Side-chain replacements in a minibinder for a DUF559 protein

A lone arginine stands out among the many aspartates and glutamates of this binding site, which belongs to a DUF559 domain-containing protein from Sphingobacteriaceae. Facing it is a designed minibinder of 68 residues. All structures and binding outcomes described here come from computation, and none is measured.

Target sequence: MDSKSFRRLQRQEPTPAEMRMWSILRDRRFSGYKFRRQHSIGKYTVDFYCHRLKLVVEVDGKVHDELGQCFYDYERDQWLSSQGIIVVRYENEALLKWCENVTDDLLALIKDIESKE

Starting binder sequence: MTYRSAVPLYRLYDKLREYGVDADAILRPHGLTRDDVYDPKRRIPSEQFLRAFVALARAVEEARRRNQ

The binder's first strand pairs with the target strand that carries this arginine, R89. Its first helix faces the target's acidic D65, E91 and E93, its second strand reaches target D105, and its fourth helix lies against the target helix bearing L67, C70, F71 and Y74. Each candidate is made from, and compared with, the best design so far, called the template.

Candidate 1. Q: Binder P8, in the first helix, rests against target E91. What does P8A do? A: It is computed to be strongly favorable and enters the template. A8 still touches E91, and binder M1 gains a backbone hydrogen bond with target V87. Proline lacks the amide hydrogen used in helical bonding, so alanine may let the helix settle better.

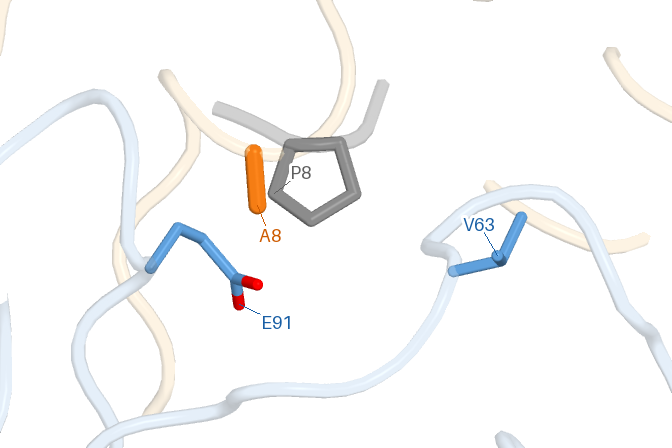
P8A near target V63 and E91, with the old side chain in gray, the new one in orange and target residues in blue. Only one of the repeated predictions is pictured each time, with dashes for its possible hydrogen bonds; the text follows the consensus of the predictions, so the two can differ.

Candidate 2. Q: On the binder's first strand, R4 forms salt bridges with target D60 and E91 while lying against the like-charged R89. How does R4F fare? A: It is a far poorer predicted binder, and the template stands. No reliable bound arrangement emerges. Losing the salt bridges probably costs more than is gained by removing the repulsion.

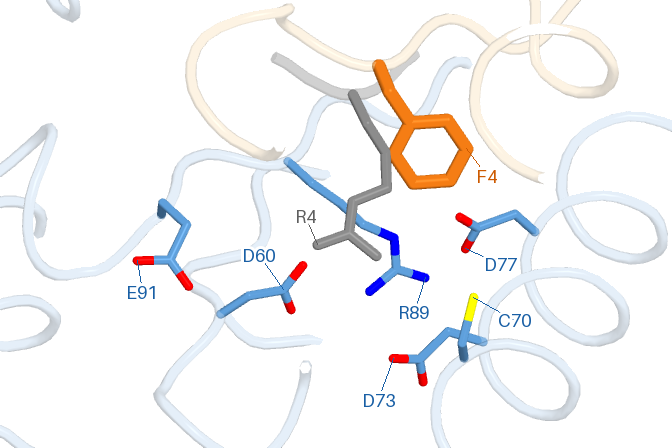
R4F among target D60, D73, R89 and E91.

Candidate 3. Q: Binder S46, in the fourth helix, sits against target Y74. What follows from S46A? A: The modelled interaction gets much weaker, so serine stays. Alanine still meets Y74, while binder F53 loses a contact with target H64. These small shifts do not explain so large an effect.

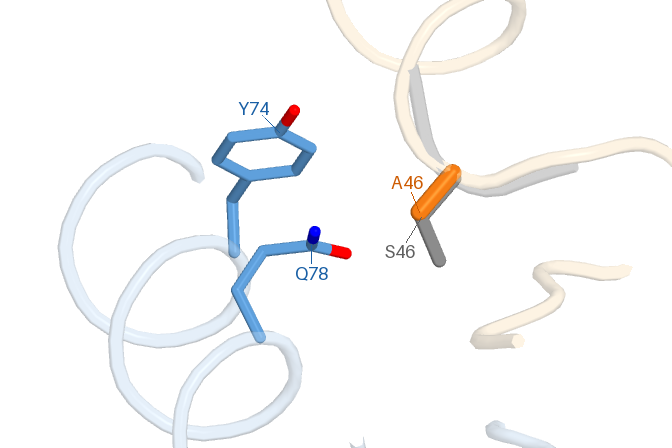
S46A beside target Y74 and Q78.

Candidate 4. Q: In the binder's first helix, Y10 leans on target E93 and hydrogen-bonds to it. What is the effect of Y10R? A: The replacement is expected to enhance affinity and is carried forward. R10 forms salt bridges with target E91 and E93 and touches W98, although binder R4 gives up its bridge to E91. A positive charge likely suits this acidic patch better than a neutral hydroxyl.

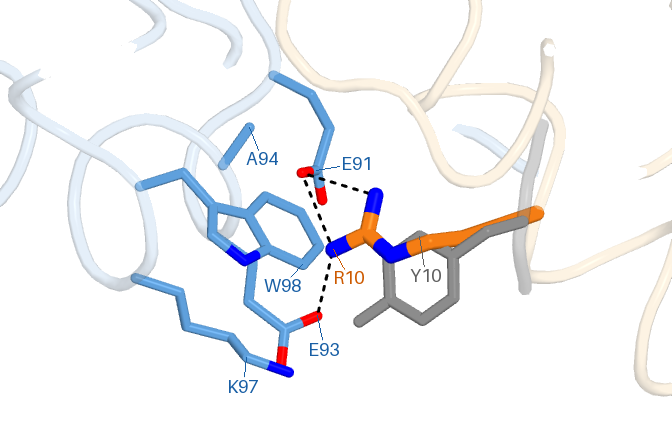
Y10R with target E91, E93 and W98.

Candidate 5. Q: Binder P45, in the second strand, has no lasting contact with the target. What happens with P45Y? A: It is computed to be highly unfavorable and is dropped. The binder's placement becomes uncertain. No lost contact of the proline accounts for this, but its rigid ring may help shape the approach to the fourth helix.

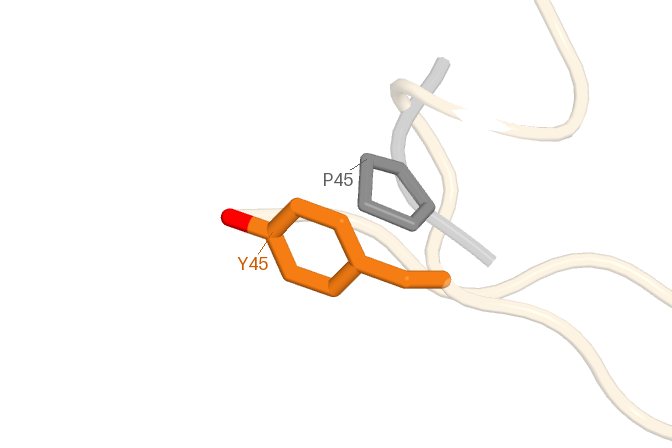
P45Y, with no target residue near enough to be drawn.

Candidate 6. Q: Binder R4 now pairs with target D60 and D73, still alongside R89. How does R4Y compare? A: It is expected to reduce affinity sharply, and arginine is kept. The complex cannot be modelled with confidence. Tyrosine adds a hydroxyl to the ring tried earlier, but this apparently cannot stand in for a positive charge between aspartates.

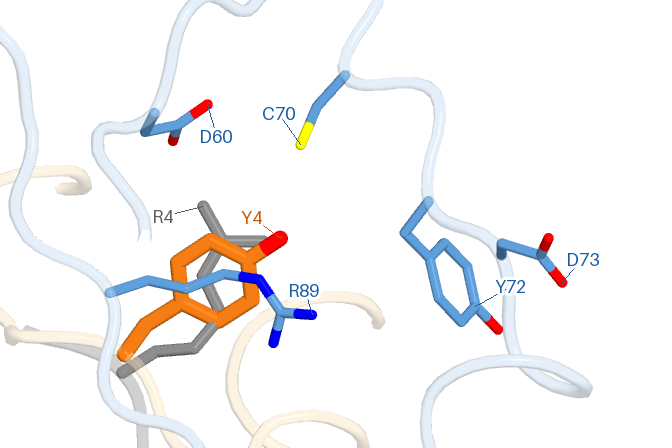
R4Y among target D60, C70, D73 and R89.

Candidate 7. Q: The backbone of binder M1 hydrogen-bonds to target S81 and V87, and binder R4 bridges target D60 and D73. What comes of M1Q/R4F? A: This candidate is a much poorer predicted binder, leaving the template unchanged. It has no dependable position on the target. R4F was damaging alone and could explain the result, so little can be said about M1Q.

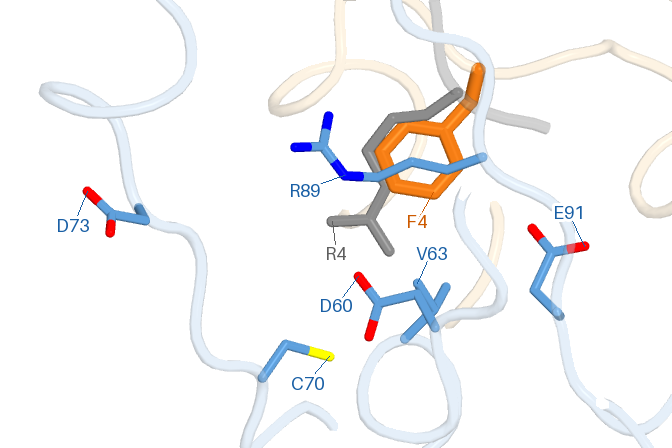
The R4F replacement of M1Q/R4F, with target D60, D73, R89 and E91.

Candidate 8. Q: From the binder's fourth helix, F53 nestles against target D65, E66, L67 and C70. What does F53Y change? A: The modelled interaction gets weaker, and phenylalanine remains. Y53 hydrogen-bonds to the backbone of D65 and keeps L67 and C70, but no longer packs against D65 or E66. Binder L12 also loses touch with D65. The new bond seems not to repay the disturbed packing.

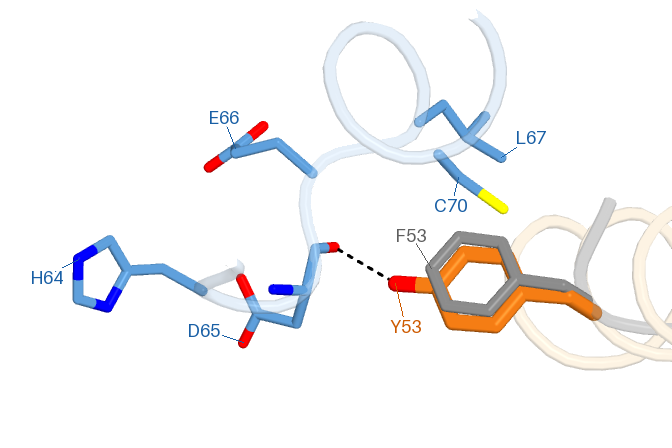
F53Y against target D65, E66, L67 and C70.

Candidate 9. Q: Binder R43, on the second strand, lies along target D105 and L109 and forms a salt bridge with D105. What about R43Y? A: A large reduction in affinity is expected, so it is set aside. No trustworthy bound structure results. Arginine probably fits because it offers both a hydrocarbon stem for the leucine and a charged tip for the aspartate.

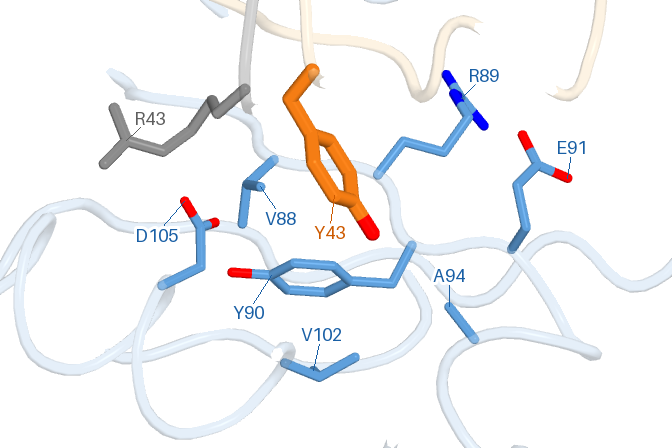
R43Y near target V88, Y90, V102 and D105.

Candidate 10. Q: Binder R4 pairs with target D60 and D73, while binder R10 pairs with target E91 and E93 and touches W98. How does R4Q/R10K turn out? A: The pair is computed to be very unfavorable and is not kept. Where the binder would sit is unclear. Glutamine removes a charge whereas lysine preserves one, which makes position 4 the likelier cause, though neither replacement is tested alone.

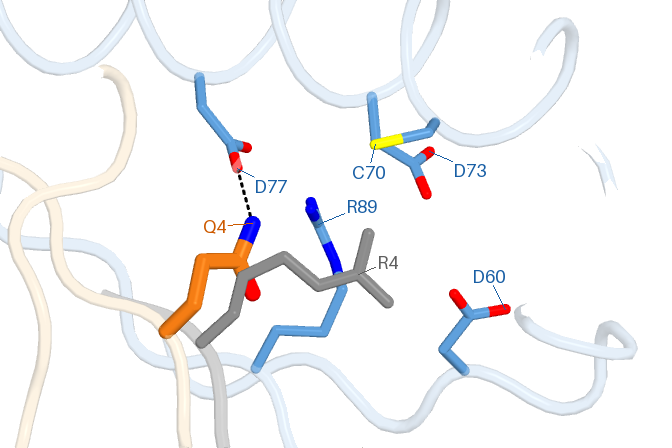
The R4Q replacement of R4Q/R10K, with target D60, D73 and R89.

Candidate 11. Q: Binder F53 covers target D65, E66, L67 and C70. What is the result of F53H? A: The modelled interaction gets far weaker, and the template holds. H53 touches target H64, hydrogen-bonds to its backbone and retains only C70 of the old partners. Elsewhere, binder K15 gains a salt bridge to target D65 and binder L50 meets C70, but binder R4 loses its bridge to target D73. A smaller, more polar ring likely covers this surface poorly.

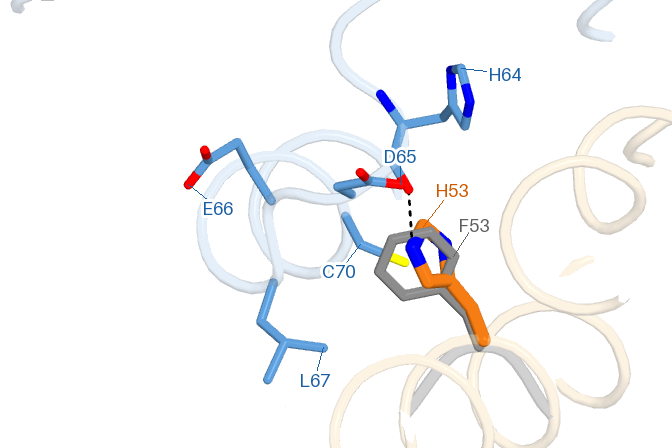
F53H beside target H64, D65, L67 and C70.

Candidate 12. Q: Binder R4 bridges target D60 and D73, and V54 in the binder's fourth helix contacts target L67 and F71. What does R4D/V54Y yield? A: The result is a far poorer predicted binder, which is discarded. No convincing complex is found. An aspartate at position 4 would plausibly be repelled by the target's aspartates, but any effect of the bulkier Y54 cannot be separated out.

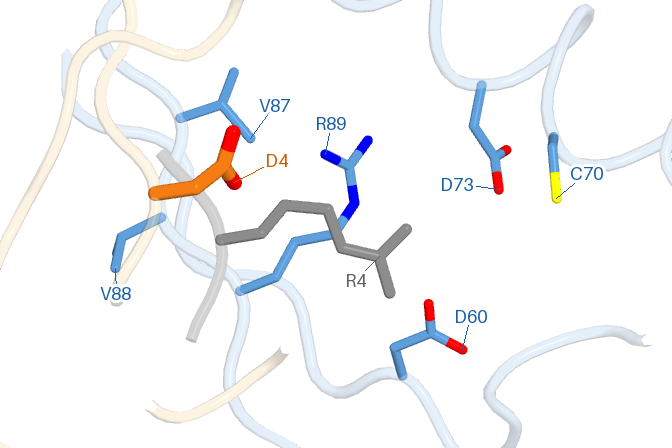
The R4D replacement of R4D/V54Y, with target D60, D73 and R89.

Candidate 13. Q: Binder R10 forms salt bridges with target E91 and E93 and rests on W98. Where does R10S lead? A: It is expected to reduce affinity greatly, so R10 stays. Serine makes no sustained contact with the target. Binder E47 also parts from target Y74, although binder K15 gains a salt bridge with target D65. Serine is presumably too short to reach the glutamates, of which even tyrosine reached E93.

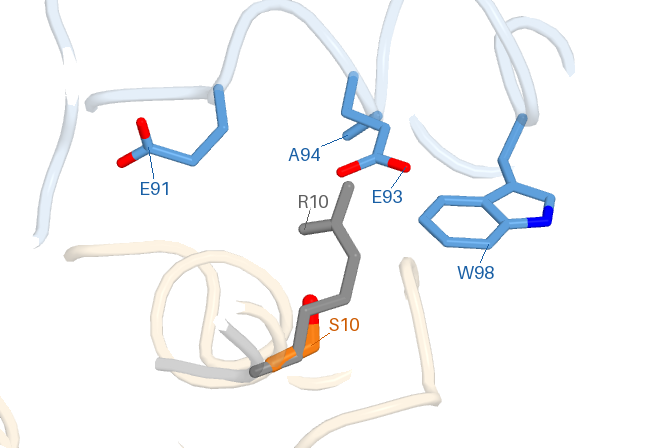
R10S with target E91, E93, A94 and W98.

Candidate 14. Q: P40, in a binder loop, touches target W98 and N101, and L50, in the binder's fourth helix, touches target F71 and Y74. How does P40I/L50S do? A: It is computed to be strongly unfavorable and goes no further. The binding geometry is left unresolved. A looser loop, the loss of a nonpolar partner for the aromatic rings, or both could be responsible.

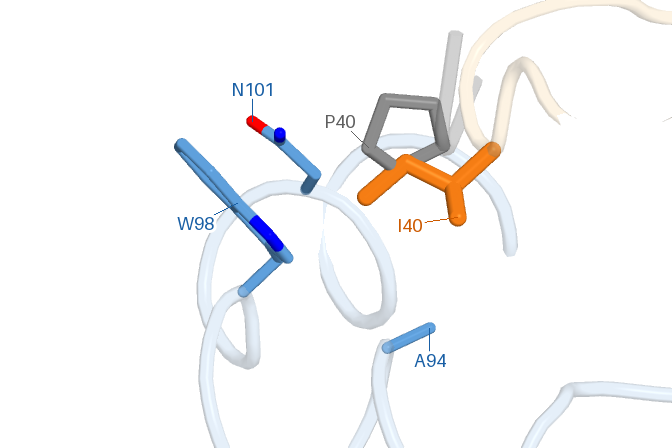
The P40I replacement of P40I/L50S, with target A94, W98 and N101.

Candidate 15. Q: V7, in the binder's first helix, touches target W98, and K41, in a binder loop, touches target N101. What happens with V7G/K41G? A: This candidate is a better predicted binder and becomes the template. G7 only grazes target E91, and G41 just brushes target N101 and D105. Binder K15 gains a salt bridge with target D65, while binder A8 and R10 lose their packing against E91 and W98, respectively. Removing side chains may let the binder shift a little, but the contacts offer no clear explanation, and neither glycine can be credited alone.

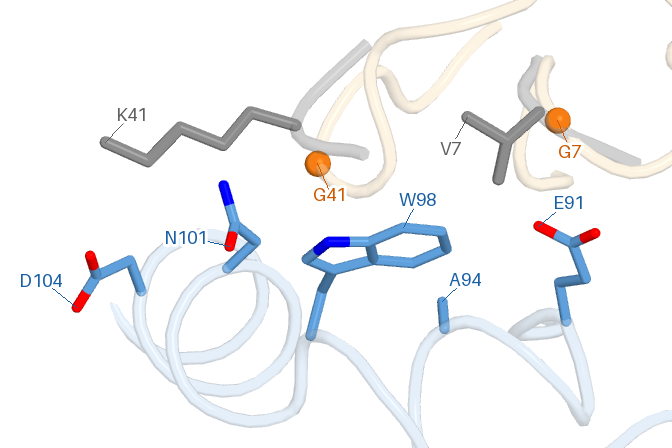
V7G and K41G near target E91, W98, N101 and D104.

Candidate 16. Q: Binder R10 bridges target E91 and E93, and E47, in the binder's fourth helix, makes only faint contact with target Y74. What does R10Y/E47F do? A: The modelled interaction gets much weaker, so neither replacement is kept. Y10 touches and hydrogen-bonds to E93, and F47 settles against Y74. Binder K15 loses its bridge to target D65, and binder V54 loses target F71. Giving up the R10 salt bridges is a likely cause, in line with candidates 4 and 13, though E47F may contribute.

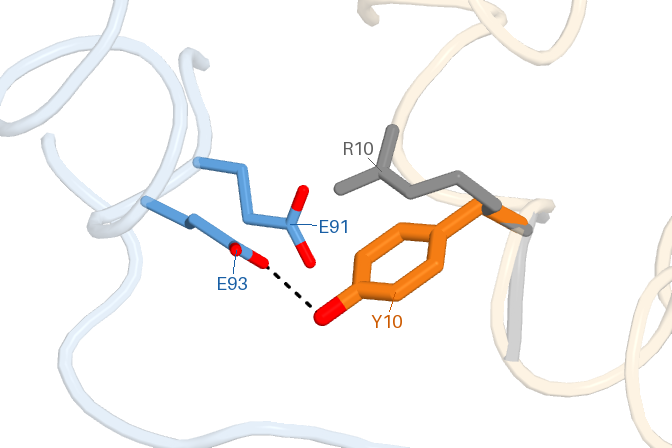
The R10Y replacement of R10Y/E47F, with target E91 and E93.

Candidate 17. Q: Binder L12, in the first helix, lies against target D65. How does L12M fare? A: Predicted affinity is essentially unchanged, and the template keeps leucine. M12 meets the same aspartate, while binder K15 loses its bridge to D65 and binder V54 its contact with target F71. The two similarly sized nonpolar side chains appear to do much the same job.

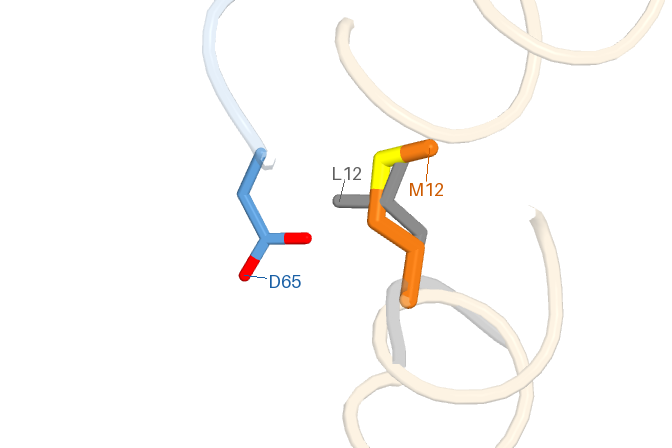
L12M beside target D65.

Candidate 18. Q: Binder A57, in the fourth helix, contacts target L67. What follows from A57D? A: The modelled interaction is about as strong as before, and alanine is retained. D57 hardly reaches L67, binder V54 loses that contact, and binder L12 and K15 part from target D65. Position 57 may lie at the rim of the interface, where a charge can face water.

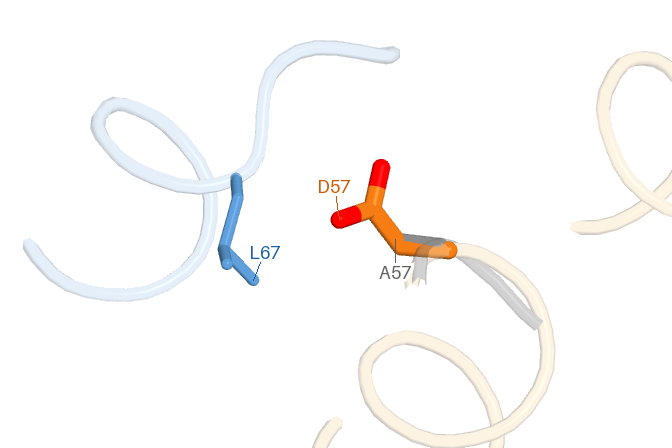
A57D beside target L67.

The best design overall is candidate 15. It carries V7G/P8A/Y10R/K41G and is a far better predicted binder than the starting design.

Final binder sequence: MTYRSAGALRRLYDKLREYGVDADAILRPHGLTRDDVYDPGRRIPSEQFLRAFVALARAVEEARRRNQ

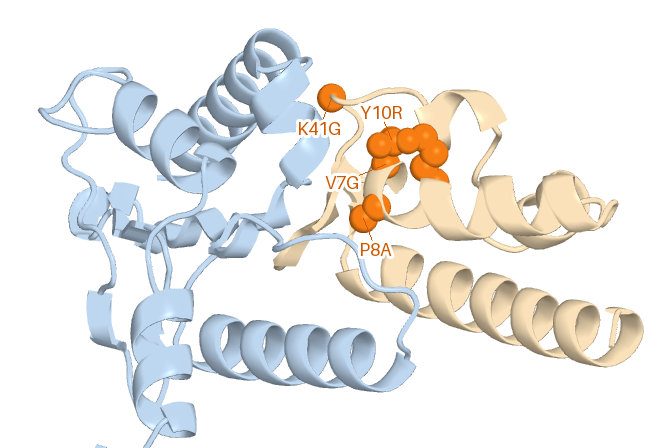
The whole final complex, with the target in pale blue, the binder in pale orange and the side chains that differ from the start as orange spheres.

For this target, the predictions favor a binder that pairs its first strand with the backbone of target V87 and R89 and meets the surrounding acids with arginine. Binder R4 serves target D60 and D73, binder R10 serves target E91 and E93, and binder R43 serves target D105. Every candidate that removes one of these arginines is a far poorer predicted binder, even at position 4, where target R89 brings a like charge close.

Along the binder's fourth helix, the predictions favor serine over alanine at 46 and phenylalanine over more polar rings at 53. Binder L50 and V54 cover the target's L67, F71 and Y74, and binder P40 rests on target W98, although these positions are only tested in paired replacements. Alanine is preferred to proline at binder position 8, yet proline is preferred to tyrosine at 45. Glycines at 7 and 41 are favored together, and methionine at 12 or aspartate at 57 is tolerated. The main changes to avoid are trading away the arginines' charge, giving up packing at 53 for a hydrogen bond, and assuming that a residue is free to change because it does not touch the target.